Editing a minibinder against a bacterial anti-sigma factor antagonist

Our target is a bacterial anti-sigma factor antagonist.

Target sequence: MNVTRAEQDGILTFSLEGRLDTTTSPKLHEELIPAIDGTHDVVLDFSRLEYVSSAGLRVLLAAQKQSAARGTSLTLTGVNDEIMEIFEMTGFIDILTIE

Starting binder sequence: SREEIKRKLEELIERLMKEGANAEEFLEAFEEFLDENFGGFDGEPFDQLAAFILSLEDLPPEEFYNLVRRAMMRFLEYVMRKEEEQ

A model of the two together, with the target as the first chain:
């Protein structure tokens, strides 16, 4: 729903608020994917994110693949228990860096 | 039983690996497996699993099969836990 971007100390942080679903995923894709350009480590702050659908997961996968290709890190922070269950039941926990 | 269902899934995975199955073939077989053992399990959770497994097709076969096996086993554990909670 809302995406806020901030940069400090060479780290680019995207703070996500609301739901990451079919309606909101295009906005995140358009903002996040171009930002993964090999010059910053990226943090996704999930602390205000309530839910992730399969559409949202596809954006996260695209971001992870691009970050790996560019040699920078992608880290998720503040993931709530409901979203963590999604990551665990799907196998995302095996490829994402979650703190 | 829980052990029997897990054994059945491991056997299915082994067969699909020997056949050289791709992500879509794994997902179709797994959906049928869930239908047979639990009466189906549709909706958003399976779609979320599908997004993950489909994303793995670009990986070398060994890594693909390892991650798909882990994902399917994790999802089976989830389905069994949800059924026990009801």
């Amino acid at each position: 729903m809302n995406v806020t971007r901030a940069e400090q100390d060479g780290i680019l942080t995207f703070s996500l608020e609301g739901r990451l679903d079919t309606t909101t995923s295009p906005k995140l894709h358009e903002e996040l994917i171009p930002a993964i350009d090999g010059t910053h480590d990226v943090v996704l702050d999930f602390s205000r994110l309530e839910y992730v659908s399969s559409a949202g997961l596809r954006v996260l996968l695209a971001a992870q693949k691009q970050s790996a290709a560019r040699g920078t890190s992608l880290t998720l922070t503040g993931v709530n228990d409901e979203i963590m269950e999604i990551f665990e039941m799907t196998g995302f926990i095996d490829i994402l860096t979650i703190e | 039983s829980r052990e029997e269902i897990k054994r059945k899934l491991e056997e299915l995975i082994e067969r699909l690996m020997k056949e050289g199955a791709n992500a879509e073939e794994f997902l179709e077989a797994f959906e049928e497996f869930l239908d047979e053992n639990f009466g189906g399990f549709d909706g958003e959770p399976f779609d979320q699993l599908a997004a993950f497994i489909l994303s793995l097709e670009d990986l070398p076969p060994e890594e693909f099969y390892n991650l798909v096996r882990r994902a399917m086993m994790r999802f089976l554990e989830y389905v069994m836990r949800k059924e026990e909670e009801q």

Every structure here is computed, and every change in binding is a model's judgment of the interface rather than a measurement.

We begin with Phe52Tyr + Ser55Lys, both in the binder's third helix. Phe52 lies against the target's Thr90, Gly91, Phe92 and Ile95, while Ser55 touches target Leu61 and hydrogen-bonds through its backbone to target Lys65. The result is a large predicted loss, and the model cannot place the binder reliably. A hydroxyl may crowd that mostly nonpolar patch, or the new lysine may repel Lys65, but we cannot separate the two.

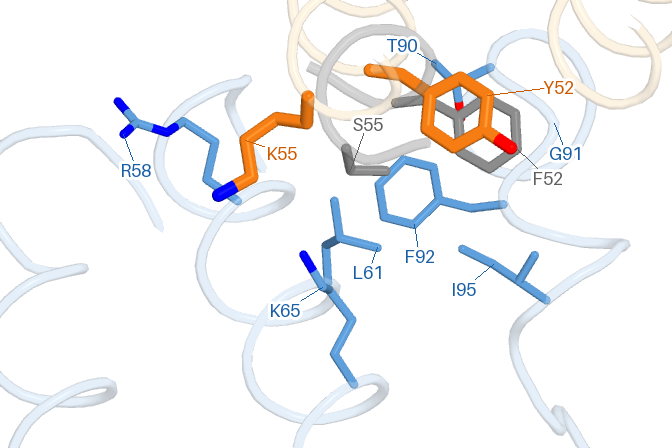
Phe52Tyr + Ser55Lys, with old side chains in gray, new ones in orange, and target residues including Leu61, Lys65 and Phe92 in blue. Throughout, dashed lines are the polar contacts of just the one model drawn; the discussion ignores those that don't recur across predictions.

The starting design remains the running best, and on it we try Arg74Lys in the fourth helix. This arginine touches target Met89 and forms a salt bridge with target Asp94. Computed binding goes down sharply, leaving no dependable structure. Lysine keeps the positive charge, so arginine's reach or its broad hydrogen-bonding tip probably matters.

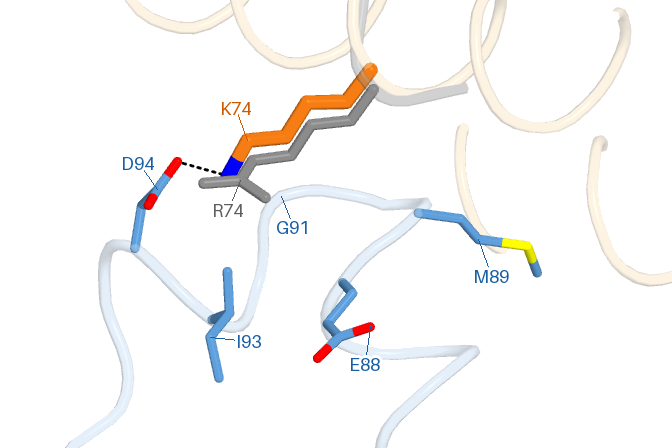
Arg74Lys beside target Glu88, Met89 and Asp94.

Next comes Leu49Ile + Leu67Lys. Leu49, in the third helix, rests on target Thr90, and Leu67, in the fourth, just grazes target Asp94 and Ile95. This design gives a predicted loss. Ile49 still meets Thr90, but Lys67 finds no steady partner, and binder Asp58 loses its salt bridge to target Lys65. Either edit could have disturbed how the helices sit together.

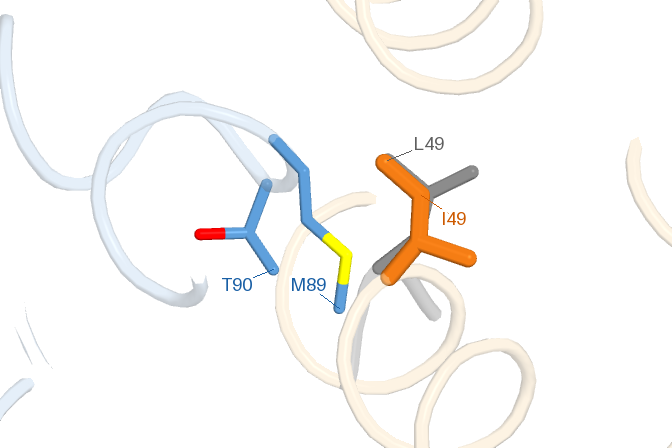
Leu49Ile with target Met89 and Thr90.

Now consider Phe52Leu, which changes only the residue covering target Thr90, Gly91, Phe92 and Ile95. Computed binding falls a long way, and the binder's position becomes uncertain. Leucine is hydrophobic too, so that property alone seems insufficient here. Its forked shape may fit the patch poorly.

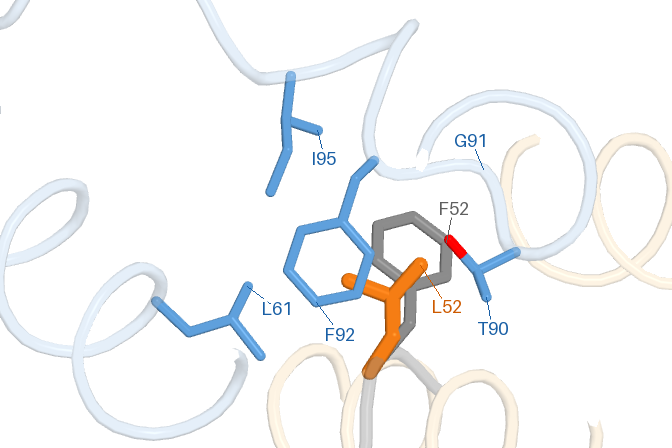
Phe52Leu, laid onto the earlier design's pose, near target Thr90, Phe92 and Ile95.

With Arg74Tyr we return to the arginine that meets target Met89 and pairs with Asp94. Computed binding goes down. The tyrosine hydrogen-bonds to Asp94 and lies against target Gly91 and Ile93, but the binder shifts. It picks up contacts with target Leu57 and Arg58, while binder Glu44 and Gln48 lose their hydrogen bonds to the target backbone at Ser54 and Val52. The new contacts apparently do not repay the loss of those bonds and the Asp94 salt bridge.

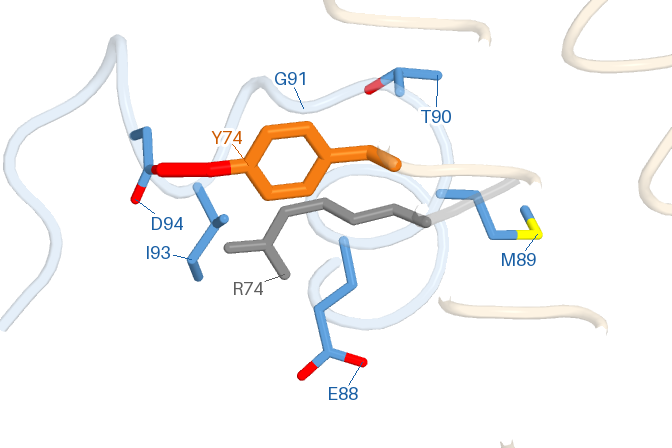
Arg74Tyr among target Met89, Gly91, Ile93 and Asp94.

Leu49Val shortens the binder side chain that rests on target Thr90. We get a predicted loss. Valine still touches Thr90, so the contacts do not explain it. Both valine and the earlier isoleucine branch close to the backbone, which helices tend to disfavor, and that may be leucine's advantage.

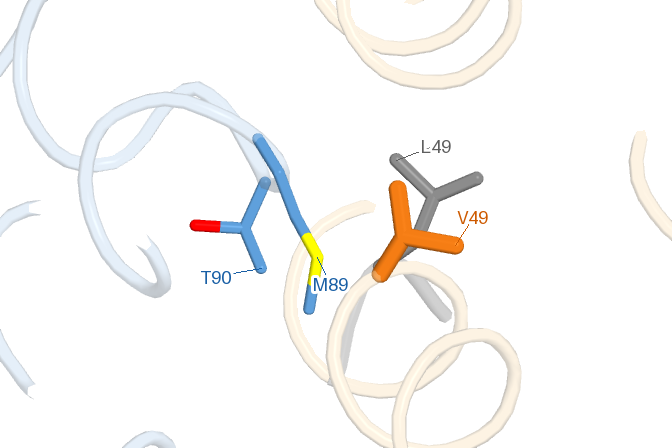
Leu49Val next to target Met89 and Thr90.

The next design is Gln48Arg + Arg74Tyr. Gln48, in the third helix, hydrogen-bonds to the backbone of target Val52 and nestles among target Ser54, Leu57, Ile86 and Met89, while Arg74 pairs with target Asp94. The predicted loss is large, with no trustworthy arrangement of the complex. Arg74Tyr alone costs less, which suggests that a long, charged residue at the enclosed position 48 adds to the damage.

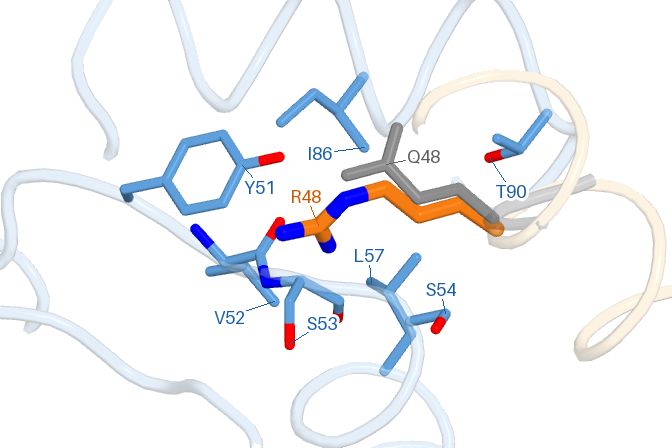
Gln48Arg, laid onto the earlier design's pose, with target Val52, Ser54, Leu57 and Ile86.

Phe75Ile replaces a ring in the fourth helix that leans on target Met89. Computed binding drops steeply, and the model finds no convincing placement. Methionine often packs well against aromatic faces, and isoleucine may be unable to supply an equivalent surface.

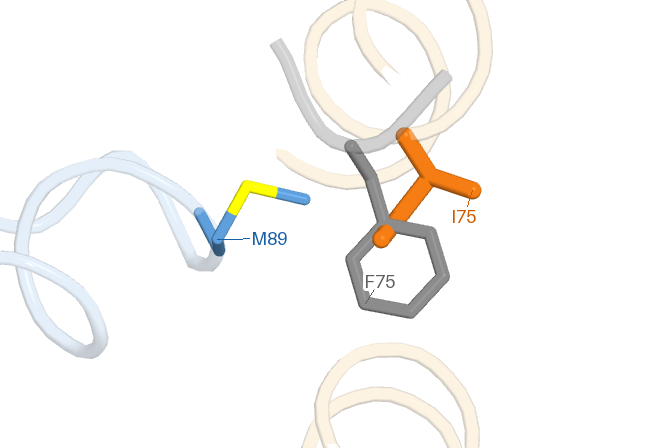
Phe75Ile beside target Met89.

One turn along that helix, Tyr78Arg changes a residue touching target Glu85 and Met89. Here we see a large predicted loss, again without a reliable complex to inspect. Arginine could in principle pair with Glu85, but binder Arg81 and Lys82 already do. The ring against Met89 is probably worth more than another positive charge.

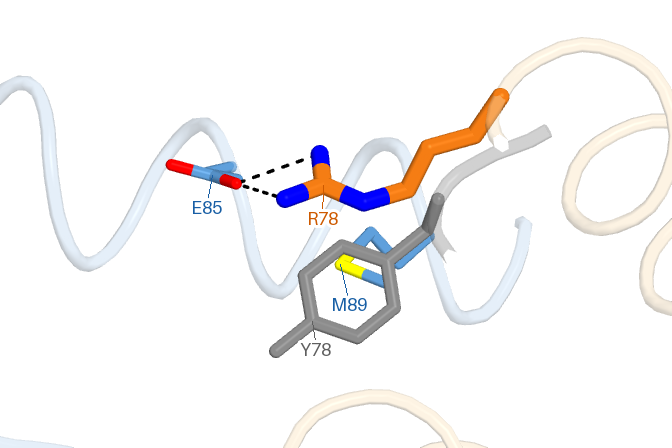
Tyr78Arg with target Glu85 and Met89.

Gln48Leu + Phe75Gln alters both the glutamine that bonds to the backbone of target Val52 and a ring on target Met89. Computed binding goes far down, and the binding geometry is left in doubt. Leucine's side chain cannot make that hydrogen bond, and glutamine offers Met89 a more polar neighbor. Either or both could be responsible.

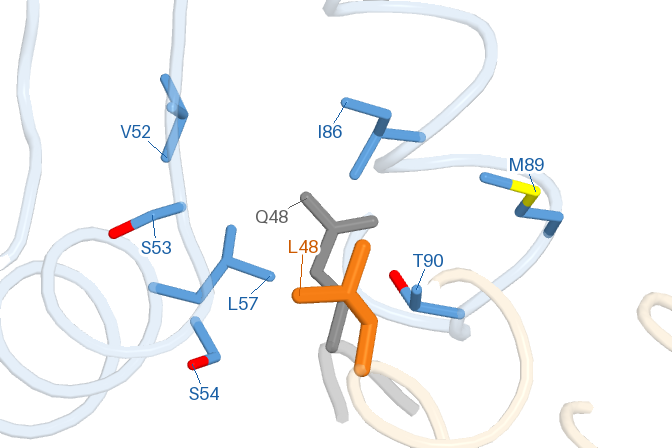
Gln48Leu among target Val52, Leu57, Ile86 and Met89.

Leu59Tyr takes us to the loop between the binder's third and fourth helices, where the leucine has no consistent contact with the target. The outcome is a predicted gain, and this design becomes the running best. Tyr59 brushes target Lys65 and Ile95. Its longer side chain may extend the edge of the interface, although such light contact is only a partial explanation.

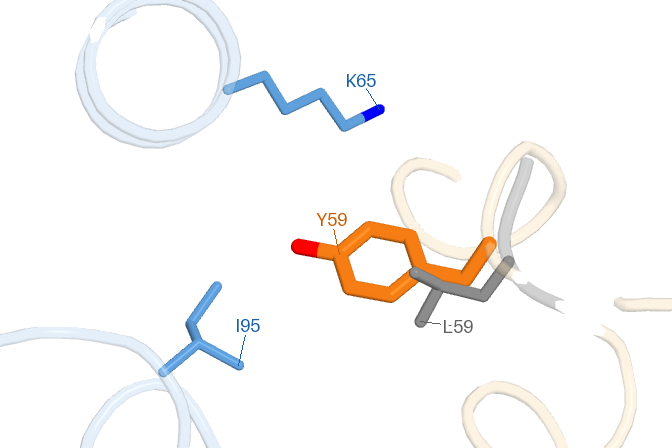
Leu59Tyr near target Lys65 and Ile95.

Carrying Tyr59 forward, we try Arg74Tyr, once more replacing the partner of target Met89 and Asp94. Computed binding goes down against the new running best. The tyrosine touches target Met89, Gly91 and Ile93 and hydrogen-bonds to Asp94, while binder Glu44 leaves target Ser53. A neutral hydrogen bond seems a poor exchange for arginine's salt bridge, even with added packing.

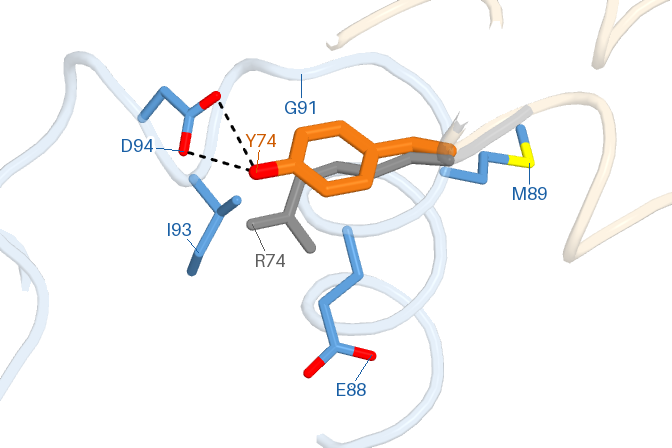
Arg74Tyr with target Met89, Gly91, Ile93 and Asp94.

Pro45Ala + Arg74Tyr combines that edit at the Asp94 salt bridge with a change to a third-helix proline lying on target Met89. This brings a large predicted loss. Ala45 still meets Met89 and Tyr74 bonds to Asp94, but the binder shifts, gaining contacts with target Leu57 and Arg58 as its Glu44 and Gln48 lose their bonds to the target backbone. Since Arg74Tyr alone is less costly, proline's rigidity may help hold this end of the helix in position.

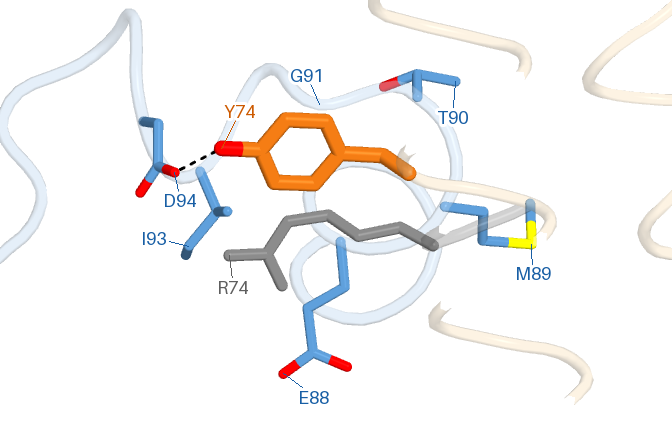
The Arg74Tyr edit of this pair, near target Thr90, Gly91 and Asp94.

Now take Leu54Glu + Ser55Gly, in the third helix. Leu54 has no regular target partner, while Ser55 touches target Leu61 and bonds through its backbone to target Lys65. Computed binding goes up substantially, and both edits join Tyr59 in the running best. Glu54 forms a salt bridge with target Arg58, Gly55 keeps the backbone bond, and Tyr59 settles more fully against Lys65. Some packing disappears, including binder position 55 on Leu61 and binder Arg74 on target Met89. The new charge pair is a plausible cause, and glycine may let the neighboring loop adjust, but neither edit is tested alone.

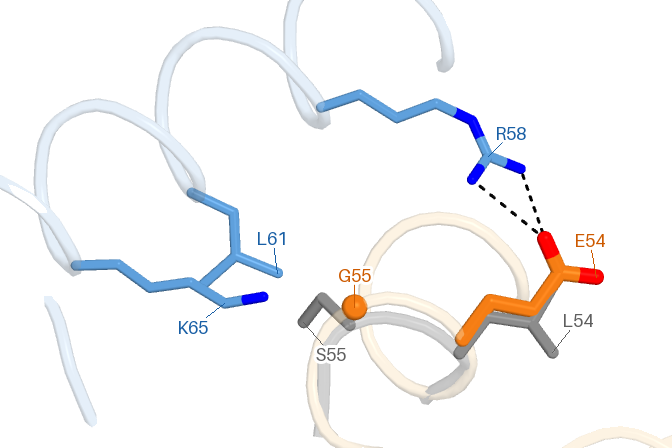
Leu54Glu + Ser55Gly with target Arg58, Leu61 and Lys65.

On this background, Phe52Asn puts a small polar residue where the ring covers target Thr90, Gly91, Phe92 and Ile95. Computed binding is essentially unchanged, and the running best keeps its phenylalanine. Asn52 hydrogen-bonds to the backbone of Thr90 and still touches Phe92. Elsewhere, binder Leu56 reaches target Ile95, binder Arg74 meets target Glu88, and binder Phe75 makes a backbone hydrogen bond with target Met89. These contacts may make up for the ring. Leucine lacks asparagine's hydrogen-bonding group, though it was also tried on a different background.

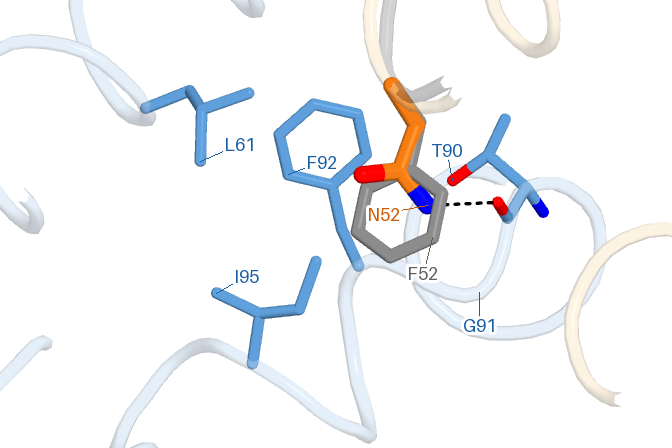
Phe52Asn beside target Thr90, Gly91, Phe92 and Ile95.

We turn to Ala51Gly + Tyr78Asn. In the running best, Ala51 in the third helix sits against target Ser54 and Arg58, and Tyr78 rests on target Met89. The model returns a large predicted loss. Gly51 only skims Arg58, and although Asn78 still touches Met89, binder Gln48 loses its bond to target Val52 and its packing against Ile86 and Met89. Glycine may loosen the helix, or removing the ring may unsettle the packing around Met89, and this design cannot tell us which.

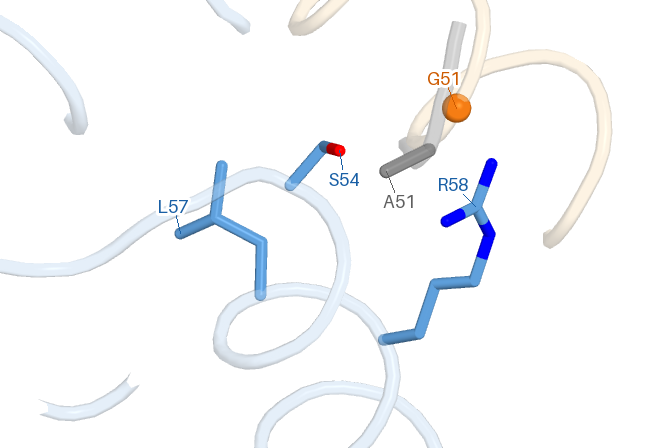
Ala51Gly near target Ser54, Leu57 and Arg58.

The best design overall is therefore Leu54Glu + Ser55Gly + Leu59Tyr, a large predicted gain over the start, with a confidently modelled interface.

Final binder sequence: SREEIKRKLEELIERLMKEGANAEEFLEAFEEFLDENFGGFDGEPFDQLAAFIEGLEDYPPEEFYNLVRRAMMRFLEYVMRKEEEQ

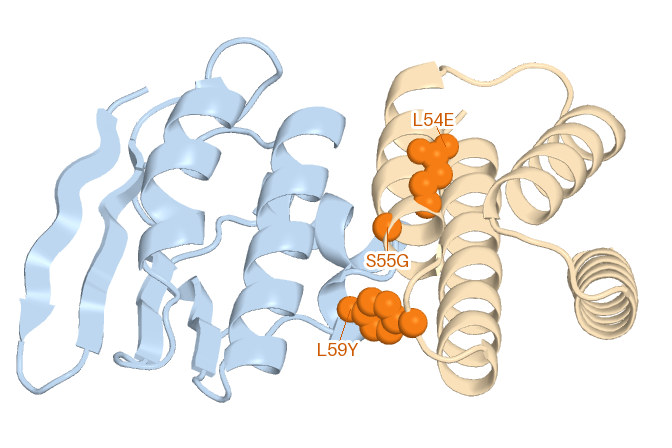
The whole final complex, with the target in pale blue, the binder in pale orange, and the side chains that differ from the start as orange spheres.

So what does this target want from a binder? The predictions favor a well-packed center, with binder Pro45 and the aromatic rings of Phe75 and Tyr78 gathered around target Met89. They favor glutamine at binder position 48, where it both packs and bonds to the target backbone, along with leucine at 49 and alanine at 51. The evidence for positions 45, 48 and 51 comes only from paired edits. Binder position 52 accepts phenylalanine or, at least in the final background, a hydrogen-bonding asparagine.

Around that center, the predictions favor complementary charges. Binder Arg70 and Arg74 face target Asp94, binder Arg81 and Lys82 face target Glu85, and binder Asp58 faces target Lys65. The predicted gains come at the edge, from a tyrosine at binder position 59 beside Lys65, and from a glutamate at 54 facing target Arg58, introduced together with glycine at 55.

The predictions argue against lysine or tyrosine at binder position 74, valine at 49, leucine at 52, and giving up the rings at 75 and 78. Even an edit that preserves charge or hydrophobicity can cost computed binding at these established contacts, so the model favors keeping them and building outward from nearby positions that have no partner yet.